# Editing a nanobody against a TusA family sulfurtransferase

A cysteine sat in a loop of the target, between a tyrosine and a proline, next to a helical surface of mixed hydrophobic and charged side chains. The target was a bacterial sulfurtransferase of the TusA family, and the binder was a nanobody. Every structure and binding outcome here came from computation, not experiment.

Target sequence: MSAPDRPGVTRRLDTRGSYCPRPVIDTDKAMRELAAGEVLEVLADDIGVKLDLPAWCRAHRQRLLAVEEEGRLIRVLIMKVGDSP

Starting nanobody: EVQLVESGGGLVQPGGSLRLSCVGSGRSFSSYSTGWYRQAPGQEPEFLARIYPSGETYYADSVKGRFTISRDLAKSTVYLQMDYLKPEDTAVYYCNAFSFRTVSFAWGQGTQVTVSS

Structure prediction before any mutation:
Amino acid sequence: MSAPDRPGVTRRLDTRGSYCPRPVIDTDKAMRELAAGEVLEVLADDIGVKLDLPAWCRAHRQRLLAVEEEGRLIRVLIMKVGDSP
Amino acid sequence: EVQLVESGGGLVQPGGSLRLSCVGSGRSFSSYSTGWYRQAPGQEPEFLARIYPSGETYYADSVKGRFTISRDLAKSTVYLQMDYLKPEDTAVYYCNAFSFRTVSFAWGQGTQVTVSS
């Protein structure tokens, strides 16, 4: 059964149709606009995103909540940690 | 910032092998992911393989099993070993480096690979 809407998602960013490095660039920009505790949902169809976004989260000390696949759709949830400097 | 220089391209017969090198400059090269792409005339670049700072690798289905990406961090070099080359592998091959920390990237100037009898 398809997953329901994710509770607590603050913003959805759709990067389908683009490929590295565009999804990471767009994620970085969107995350800068979020406050601590807010959650970004990133939609992608570039399989590299499964490695790119966890790497981005580690580099920026942000919390990766989930990486999910449904067919070619990749859904990544990232929580903003701490206030932006 | 990082600058990249590709080398190792050339003319090779079908079924042959070739190893490309991507040499990076910059203090933080080990923190970059490096990927290989190719572009034939009139086409969009095609992703081939990527190696991440962790050492993890990822390959496009079109080259899995034939191409191998690897690195030598001491030499700031990423390699693409290409085996069982076919005429359709003919293209200009580019390497790309991406820093997840600074969200910045660089491309090399490319190296020509021609597979022909």
């Amino acid at each position: 059964m398809s997953a329901p809407d994710r509770p607590g998602v603050t913003r959805r960013l759709d990067t389908r149709g683009s490929y590295c490095p565009r999804p990471v660039i767009d994620t970085d920009k969107a995350m800068r606009e979020l406050a601590a505790g807010e959650v970004l949902e990133v939609l992608a169809d570039d399989i590299g995103v499964k490695l790119d976004l966890p790497a981005w989260c580690r580099a920026h000390r942000q919390r990766l909540l989930a990486v999910e696949e449904e067919g070619r759709l990749i859904r990544v949830l990232i929580m903003k940690v701490g206030d932006s400097p | 910032e990082v600058q990249l220089v590709e080398s190792g391209g050339g003319l090779v017969q079908p079924g042959g092998s070739l190893r490309l090198s991507c040499v990076g400059s910059g203090r933080s090269f080990s923190s970059y992911s490096t990927g290989w792409y190719r572009q034939a005339p009139g086409q969009e670049p095609e992703f081939l393989a990527r190696i991440y700072p962790s050492g993890e690798t990822y390959y496009a289905d079109s080259v899995k099993g034939r191409f191998t990406i690897s690195r030598d961090l001491a030499k700031s070099t990423v390699y693409l070993q290409m085996d069982y080359l076919k005429p359709e592998d003919t293209a200009v091959y580019y390497c790309n480096a991406f820093s997840f920390r600074t969200v910045s990237f660089a491309w090399g100037q490319g190296t020509q690979v021609t597979v022909s009898s």

Residues were numbered sequentially along each chain, not by an antibody scheme. Each round edited the best design so far, called the reference.

## Round 1

Once the variant with arginine 50 to tryptophan and phenylalanine 98 to leucine was modelled, the binder was predicted to bind more loosely. In CDR2, Arg50 had grazed the target's Cys20 and Asp52, while Phe98 in CDR3 had rested on its Pro21 and Val24. The variant had no reliable pose to explain the loss, and it was dropped.

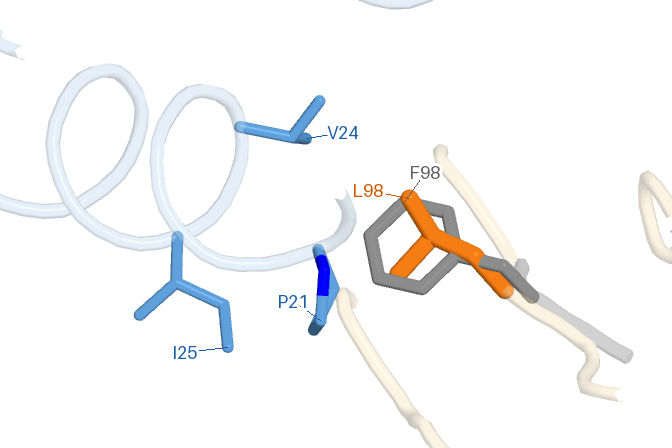
Phenylalanine 98 to leucine, with the old side chain gray, the new one orange, and target Pro21, Val24 and Ile25 blue. Each close-up shows one of several predicted models, with close polar atoms joined by dashes; the text counts only contacts that most of the models share.

## Round 2

Arginine 101 to aspartate with phenylalanine 105 to leucine was likely a wash. In CDR3, position 101 lost its backbone hydrogen bond to target His60, and the smaller Leu105 kept target Pro21 but not Ile25. Neither lost contact appeared essential, and the reference stood.

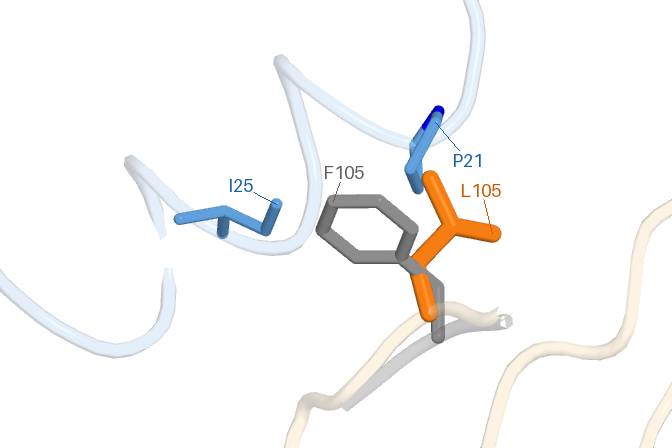
Phenylalanine 105 to leucine, beside target Pro21 and Ile25.

## Round 3

Once phenylalanine 98 to methionine and arginine 101 to methionine were introduced, the predicted interaction stayed about as strong. Met98 added target Cys20 to Pro21 and Val24, and Met101 reached target Ala59 while keeping the His60 bond. The extra contacts brought no evident benefit, and neither edit was kept.

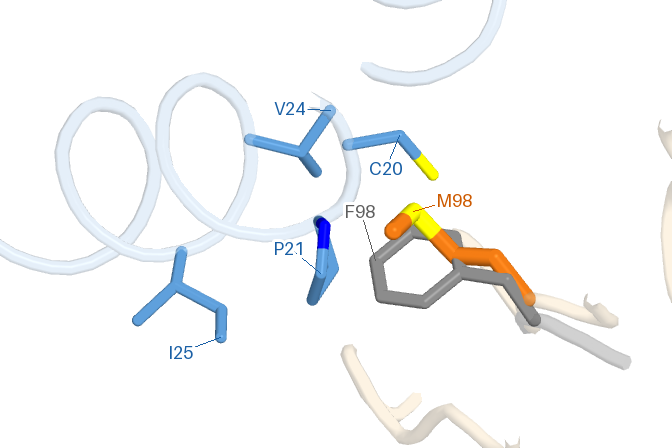
Phenylalanine 98 to methionine, with target Cys20, Pro21, Val24 and Ile25.

## Round 4

With phenylalanine 98 to leucine alone, the binder was predicted to bind more tightly. Leu98 kept target Val24 and released Pro21, while the binder's Phe105 traded target Ile25 for Cys20. A compact, branched side chain may have let CDR3 settle better. This became the reference, and it pointed to tryptophan 50 as the likely problem in round 1.

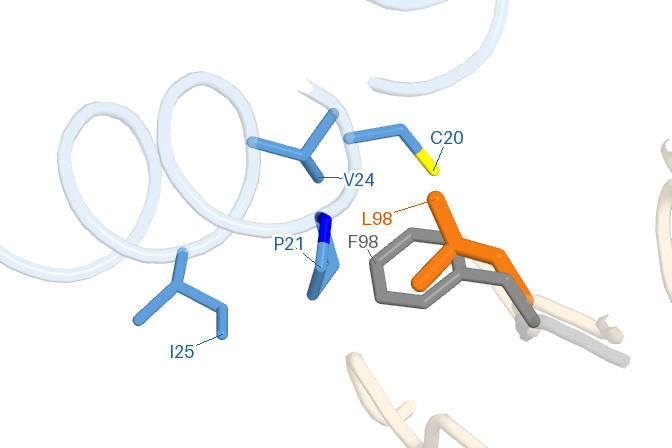
Phenylalanine 98 to leucine, near target Cys20, Pro21, Val24 and Ile25.

## Round 5

Phenylalanine 105 to aspartate was likely a setback. The ring had covered target Cys20 and Pro21; aspartate reached only Pro21, and the binder's Leu98 lost target Val24. This nonpolar patch probably offered a carboxylate little in return for shedding water. The edit was discarded.

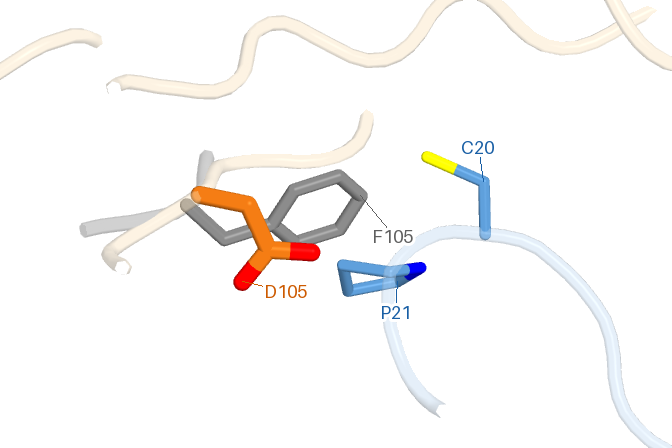
Phenylalanine 105 to aspartate, beside target Cys20 and Pro21.

## Round 6

Once tyrosine 52 to isoleucine and tyrosine 58 to methionine were introduced, computed binding hardly changed. These CDR2 positions lost their hydrogen bonds to target Asp52 and Lys50, respectively, though both still touched Leu51. New bonds from binder Ser33 to target Asp52 and from binder Tyr37 to the target's Cys20 backbone may have compensated. The reference stayed.

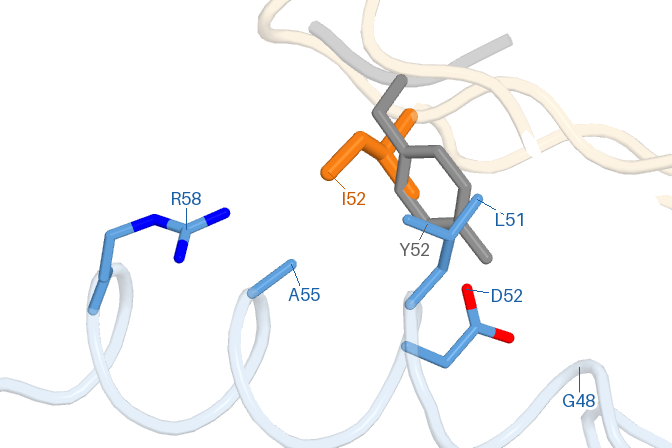
Tyrosine 52 to isoleucine, with target Leu51, Asp52 and Ala55.

## Round 7

With glutamate 56 to valine and arginine 101 to tyrosine, the binder was expected to bind more loosely. Glu56 in CDR2 had brushed target Leu51, whereas valine found no lasting partner. Tyr101 added target Ala59 and kept the His60 bond. These small shifts did not explain the loss, and both edits were dropped.

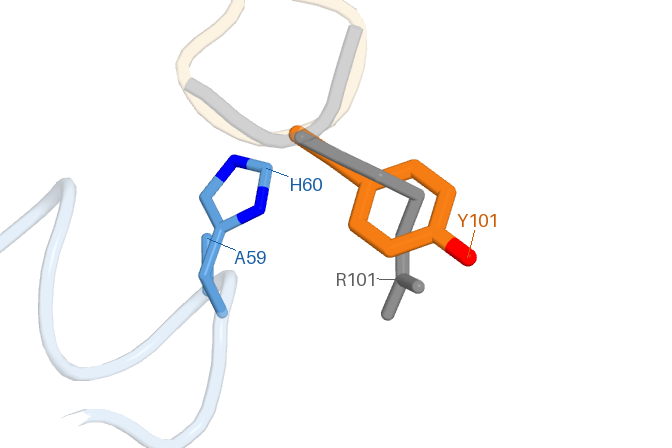
Arginine 101 to tyrosine, near target Ala59 and His60.

## Round 8

Tyrosine 58 to tryptophan with phenylalanine 105 to leucine was likely a major setback. Trp58 lost the packing and hydrogen bond with target Lys50, Leu105 lost target Cys20, and framework Phe47 came off target Ile47. Since Leu105 had been tolerated in round 2, the bulky indole was the likelier cause, though it was not tested alone. Neither edit was kept.

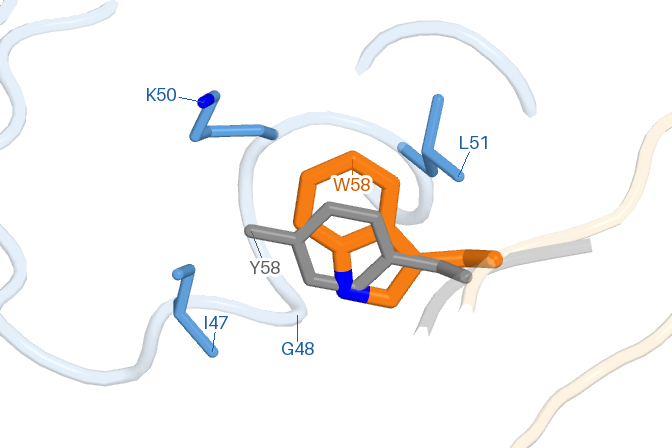
Tyrosine 58 to tryptophan, with target Ile47, Gly48, Lys50 and Leu51.

## Round 9

Once tyrosine 58 to leucine and valine 103 to leucine were introduced, the predicted interaction strengthened. Leu58 left target Lys50 and Leu51 to lie against Ile47 and Gly48, where glycine's lack of a side chain may allow a close fit. In CDR3, Leu103 met target Ile25 and Asp28 as valine had, and Leu98 picked up Pro21. The edits shared the credit and entered the reference together.

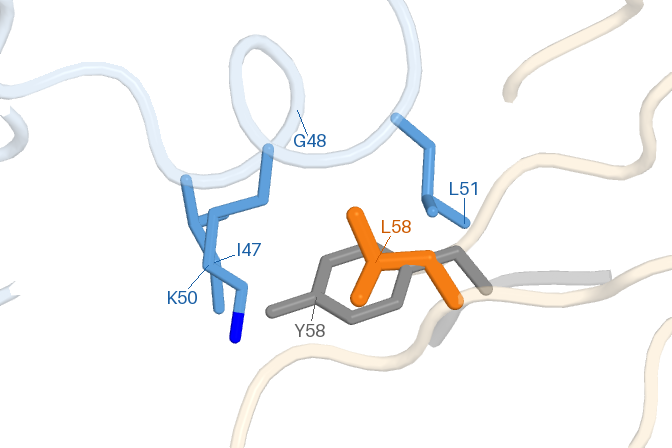
Tyrosine 58 to leucine, with target Ile47, Gly48, Lys50 and Leu51.

## Round 10

With phenylalanine 100 to serine, the binder was predicted to bind much as before. This CDR3 position gave up target Val24, Asp52 and Trp56, keeping Ala55 and its backbone bond to His60. A new salt bridge from binder Arg50 to target Asp52 may have offset the missing ring. The reference retained phenylalanine.

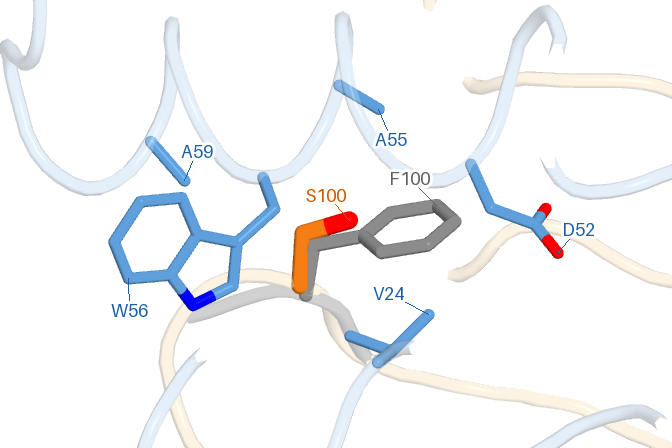
Phenylalanine 100 to serine, near target Val24, Asp52, Ala55 and Trp56.

## Round 11

Serine 33 to alanine with serine 99 to asparagine was likely an improvement. Neither position, in CDR1 and CDR3 respectively, touched the target consistently before or after. Framework Tyr37, however, gained contact with target Tyr19 and Cys20 and a hydrogen bond to Asp46, suggesting an indirect effect on how the nanobody sat. Both edits were carried forward.

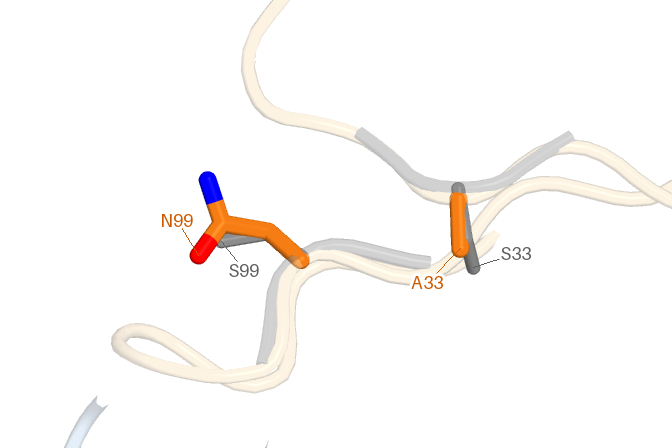
Serine 33 to alanine and serine 99 to asparagine, with no target residue near enough to draw.

## Round 12

Once phenylalanine 100 to leucine was introduced, modelled binding persisted essentially unaltered. Leucine lost target Trp56 but preserved Val24, Asp52, Ala55 and the His60 bond. As with serine, the ring seemed dispensable. The edit was not kept.

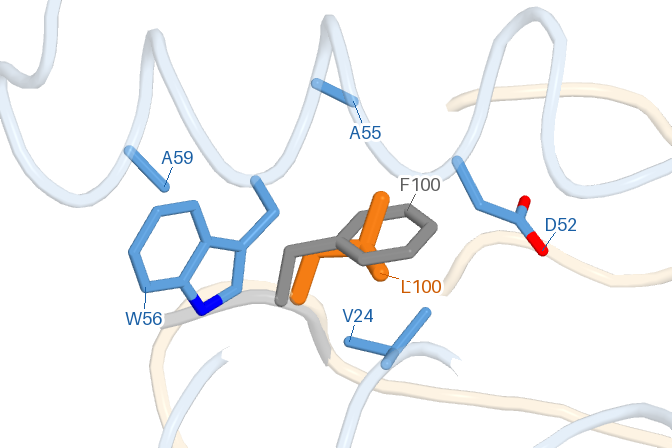
Phenylalanine 100 to leucine, near target Val24, Asp52, Ala55 and Trp56.

## Round 13

With asparagine 96 to aspartate, the binder was expected to bind about as before. Both similarly sized residues only skimmed target Cys20 from the base of CDR3. Framework Tyr37 and Trp107 gained hydrogen bonds to that cysteine's backbone without apparent benefit, so the reference stood.

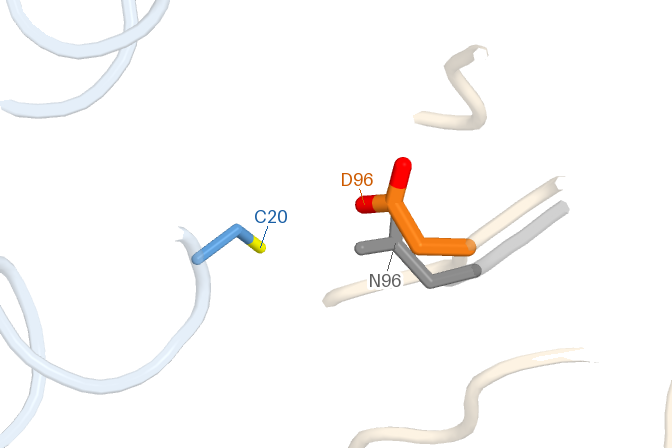
Asparagine 96 to aspartate, beside target Cys20.

## Round 14

Leucine 58 to phenylalanine with leucine 103 to valine was likely a severe setback. Position 58 still met target Ile47, Gly48 and Leu51, and position 103 still met Ile25 and Asp28, but framework Phe47 lost target Gly48. Side-chain shape probably mattered, although neither edit could be singled out. Both leucines stayed.

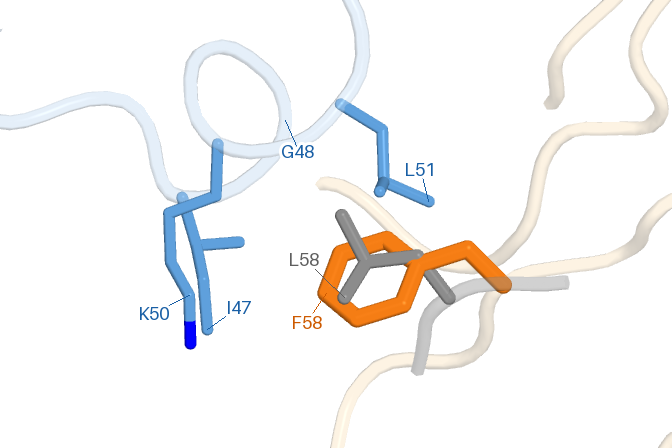
Leucine 58 to phenylalanine, with target Ile47, Gly48 and Leu51.

## Round 15

Once asparagine 96 to tyrosine was introduced, the predicted interaction weakened sharply. The ring made fuller contact with target Cys20, but the binder's Phe47, Glu56 and Leu58 lost target Gly48, Leu51 and Ile47, respectively. Bulk at the cysteine may have levered that other patch away. The edit was rejected.

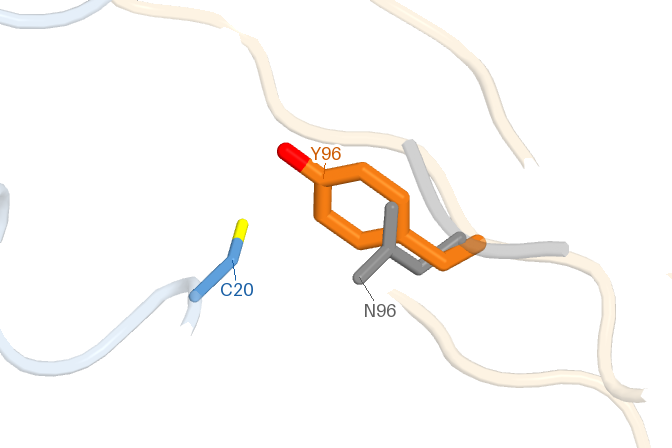
Asparagine 96 to tyrosine, beside target Cys20.

## Round 16

With leucine 98 to phenylalanine and leucine 103 to isoleucine, the binder was predicted to bind far more loosely. Binder positions 98 and 105 both lost target Cys20, and framework Phe47 lost target Gly48, while Ile103 kept Ile25 and Asp28. This agreed with round 4's preference for leucine at 98, though isoleucine's different branching may have contributed. Both edits were dropped.

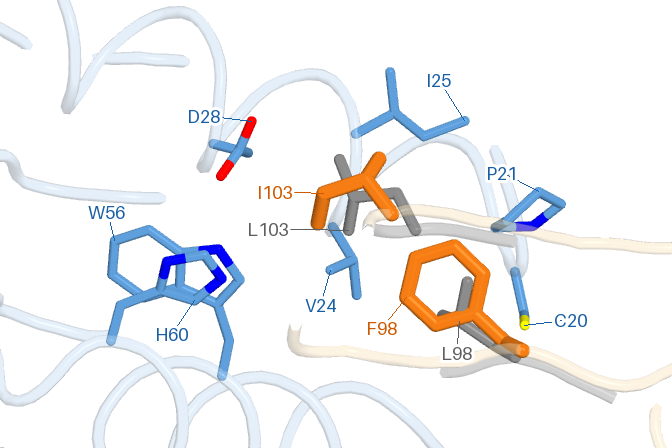
Leucine 103 to isoleucine and leucine 98 to phenylalanine, with target Cys20, Pro21, Val24, Ile25 and Asp28.

## Round 17

Phenylalanine 100 to serine with phenylalanine 105 to glutamate was likely a setback. Ser100 shed the same contacts as in round 10, where it was tolerated. Glu105 lost target Cys20, and binder Leu98 lost target Pro21, echoing round 5 and suggesting that an acid suited this patch poorly. The reference was unchanged.

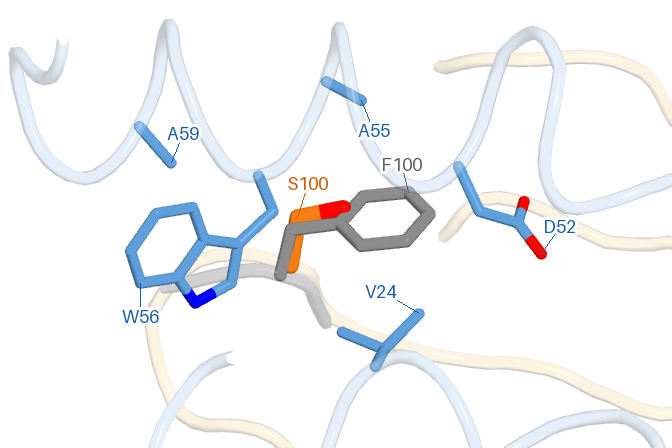
Phenylalanine 100 to serine, near target Val24, Asp52, Ala55 and Trp56.

## Round 18

Once tyrosine 52 to aspartate and leucine 103 to methionine were introduced, the computed interaction weakened. The new aspartate formed a salt bridge with target Arg58 but lost tyrosine's hydrogen bonds to target Gly48 and Asp52, and may have been repelled by the latter. Met103 added target Val24. The two effects were not separated, and neither edit was kept.

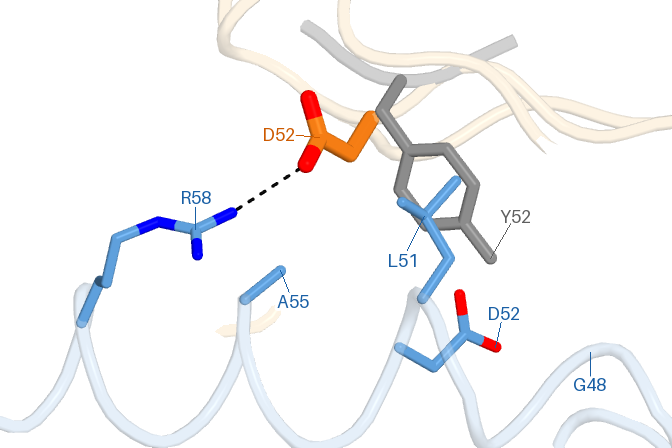
Tyrosine 52 to aspartate, with target Gly48, Leu51, Asp52 and Arg58.

## The final design and what the predictions favored

The best design came from round 11 and was predicted to bind far better than the start. It carried serine 33 to alanine, tyrosine 58 to leucine, phenylalanine 98 to leucine, serine 99 to asparagine and valine 103 to leucine.

Final nanobody: EVQLVESGGGLVQPGGSLRLSCVGSGRSFSSYATGWYRQAPGQEPEFLARIYPSGETLYADSVKGRFTISRDLAKSTVYLQMDYLKPEDTAVYYCNALNFRTLSFAWGQGTQVTVSS

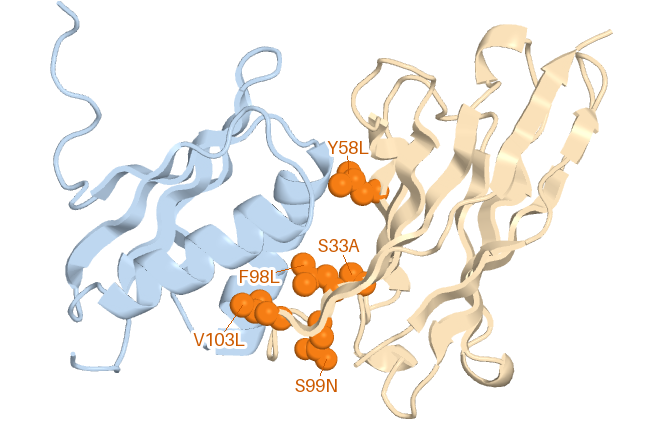
The whole final complex, with the target pale blue, the binder pale orange and side chains that differ from the start as orange spheres.

The predictions favored leucine at three binder positions: 98 against target Cys20, Pro21 and Val24; 58 against Ile47, Gly48 and Leu51; and 103 against Ile25 and Asp28. Only Leu98 was tested alone. The other two helped as a pair, as did Ala33 and Asn99, apparently indirectly.

Around these, the confidently modelled interface placed binder Phe105 on target Cys20 and Pro21, while binder Arg50 and Tyr52 gave target Asp52 a positive charge and a hydrogen bond donor. The framework also contributed: Tyr37, Pro45 and Trp107 gathered around target Tyr19, and Phe47 covered target Ile47 and Gly48. Binder positions 100 and 101, which bonded to target His60 through the backbone, accepted several side chains.

The predictions argued against acids at binder position 105 and a bulky ring at 96 or 98. Less certainly, because those edits came in pairs, they also disfavored tryptophan at 50, aspartate at 52 and aromatic rings at 58.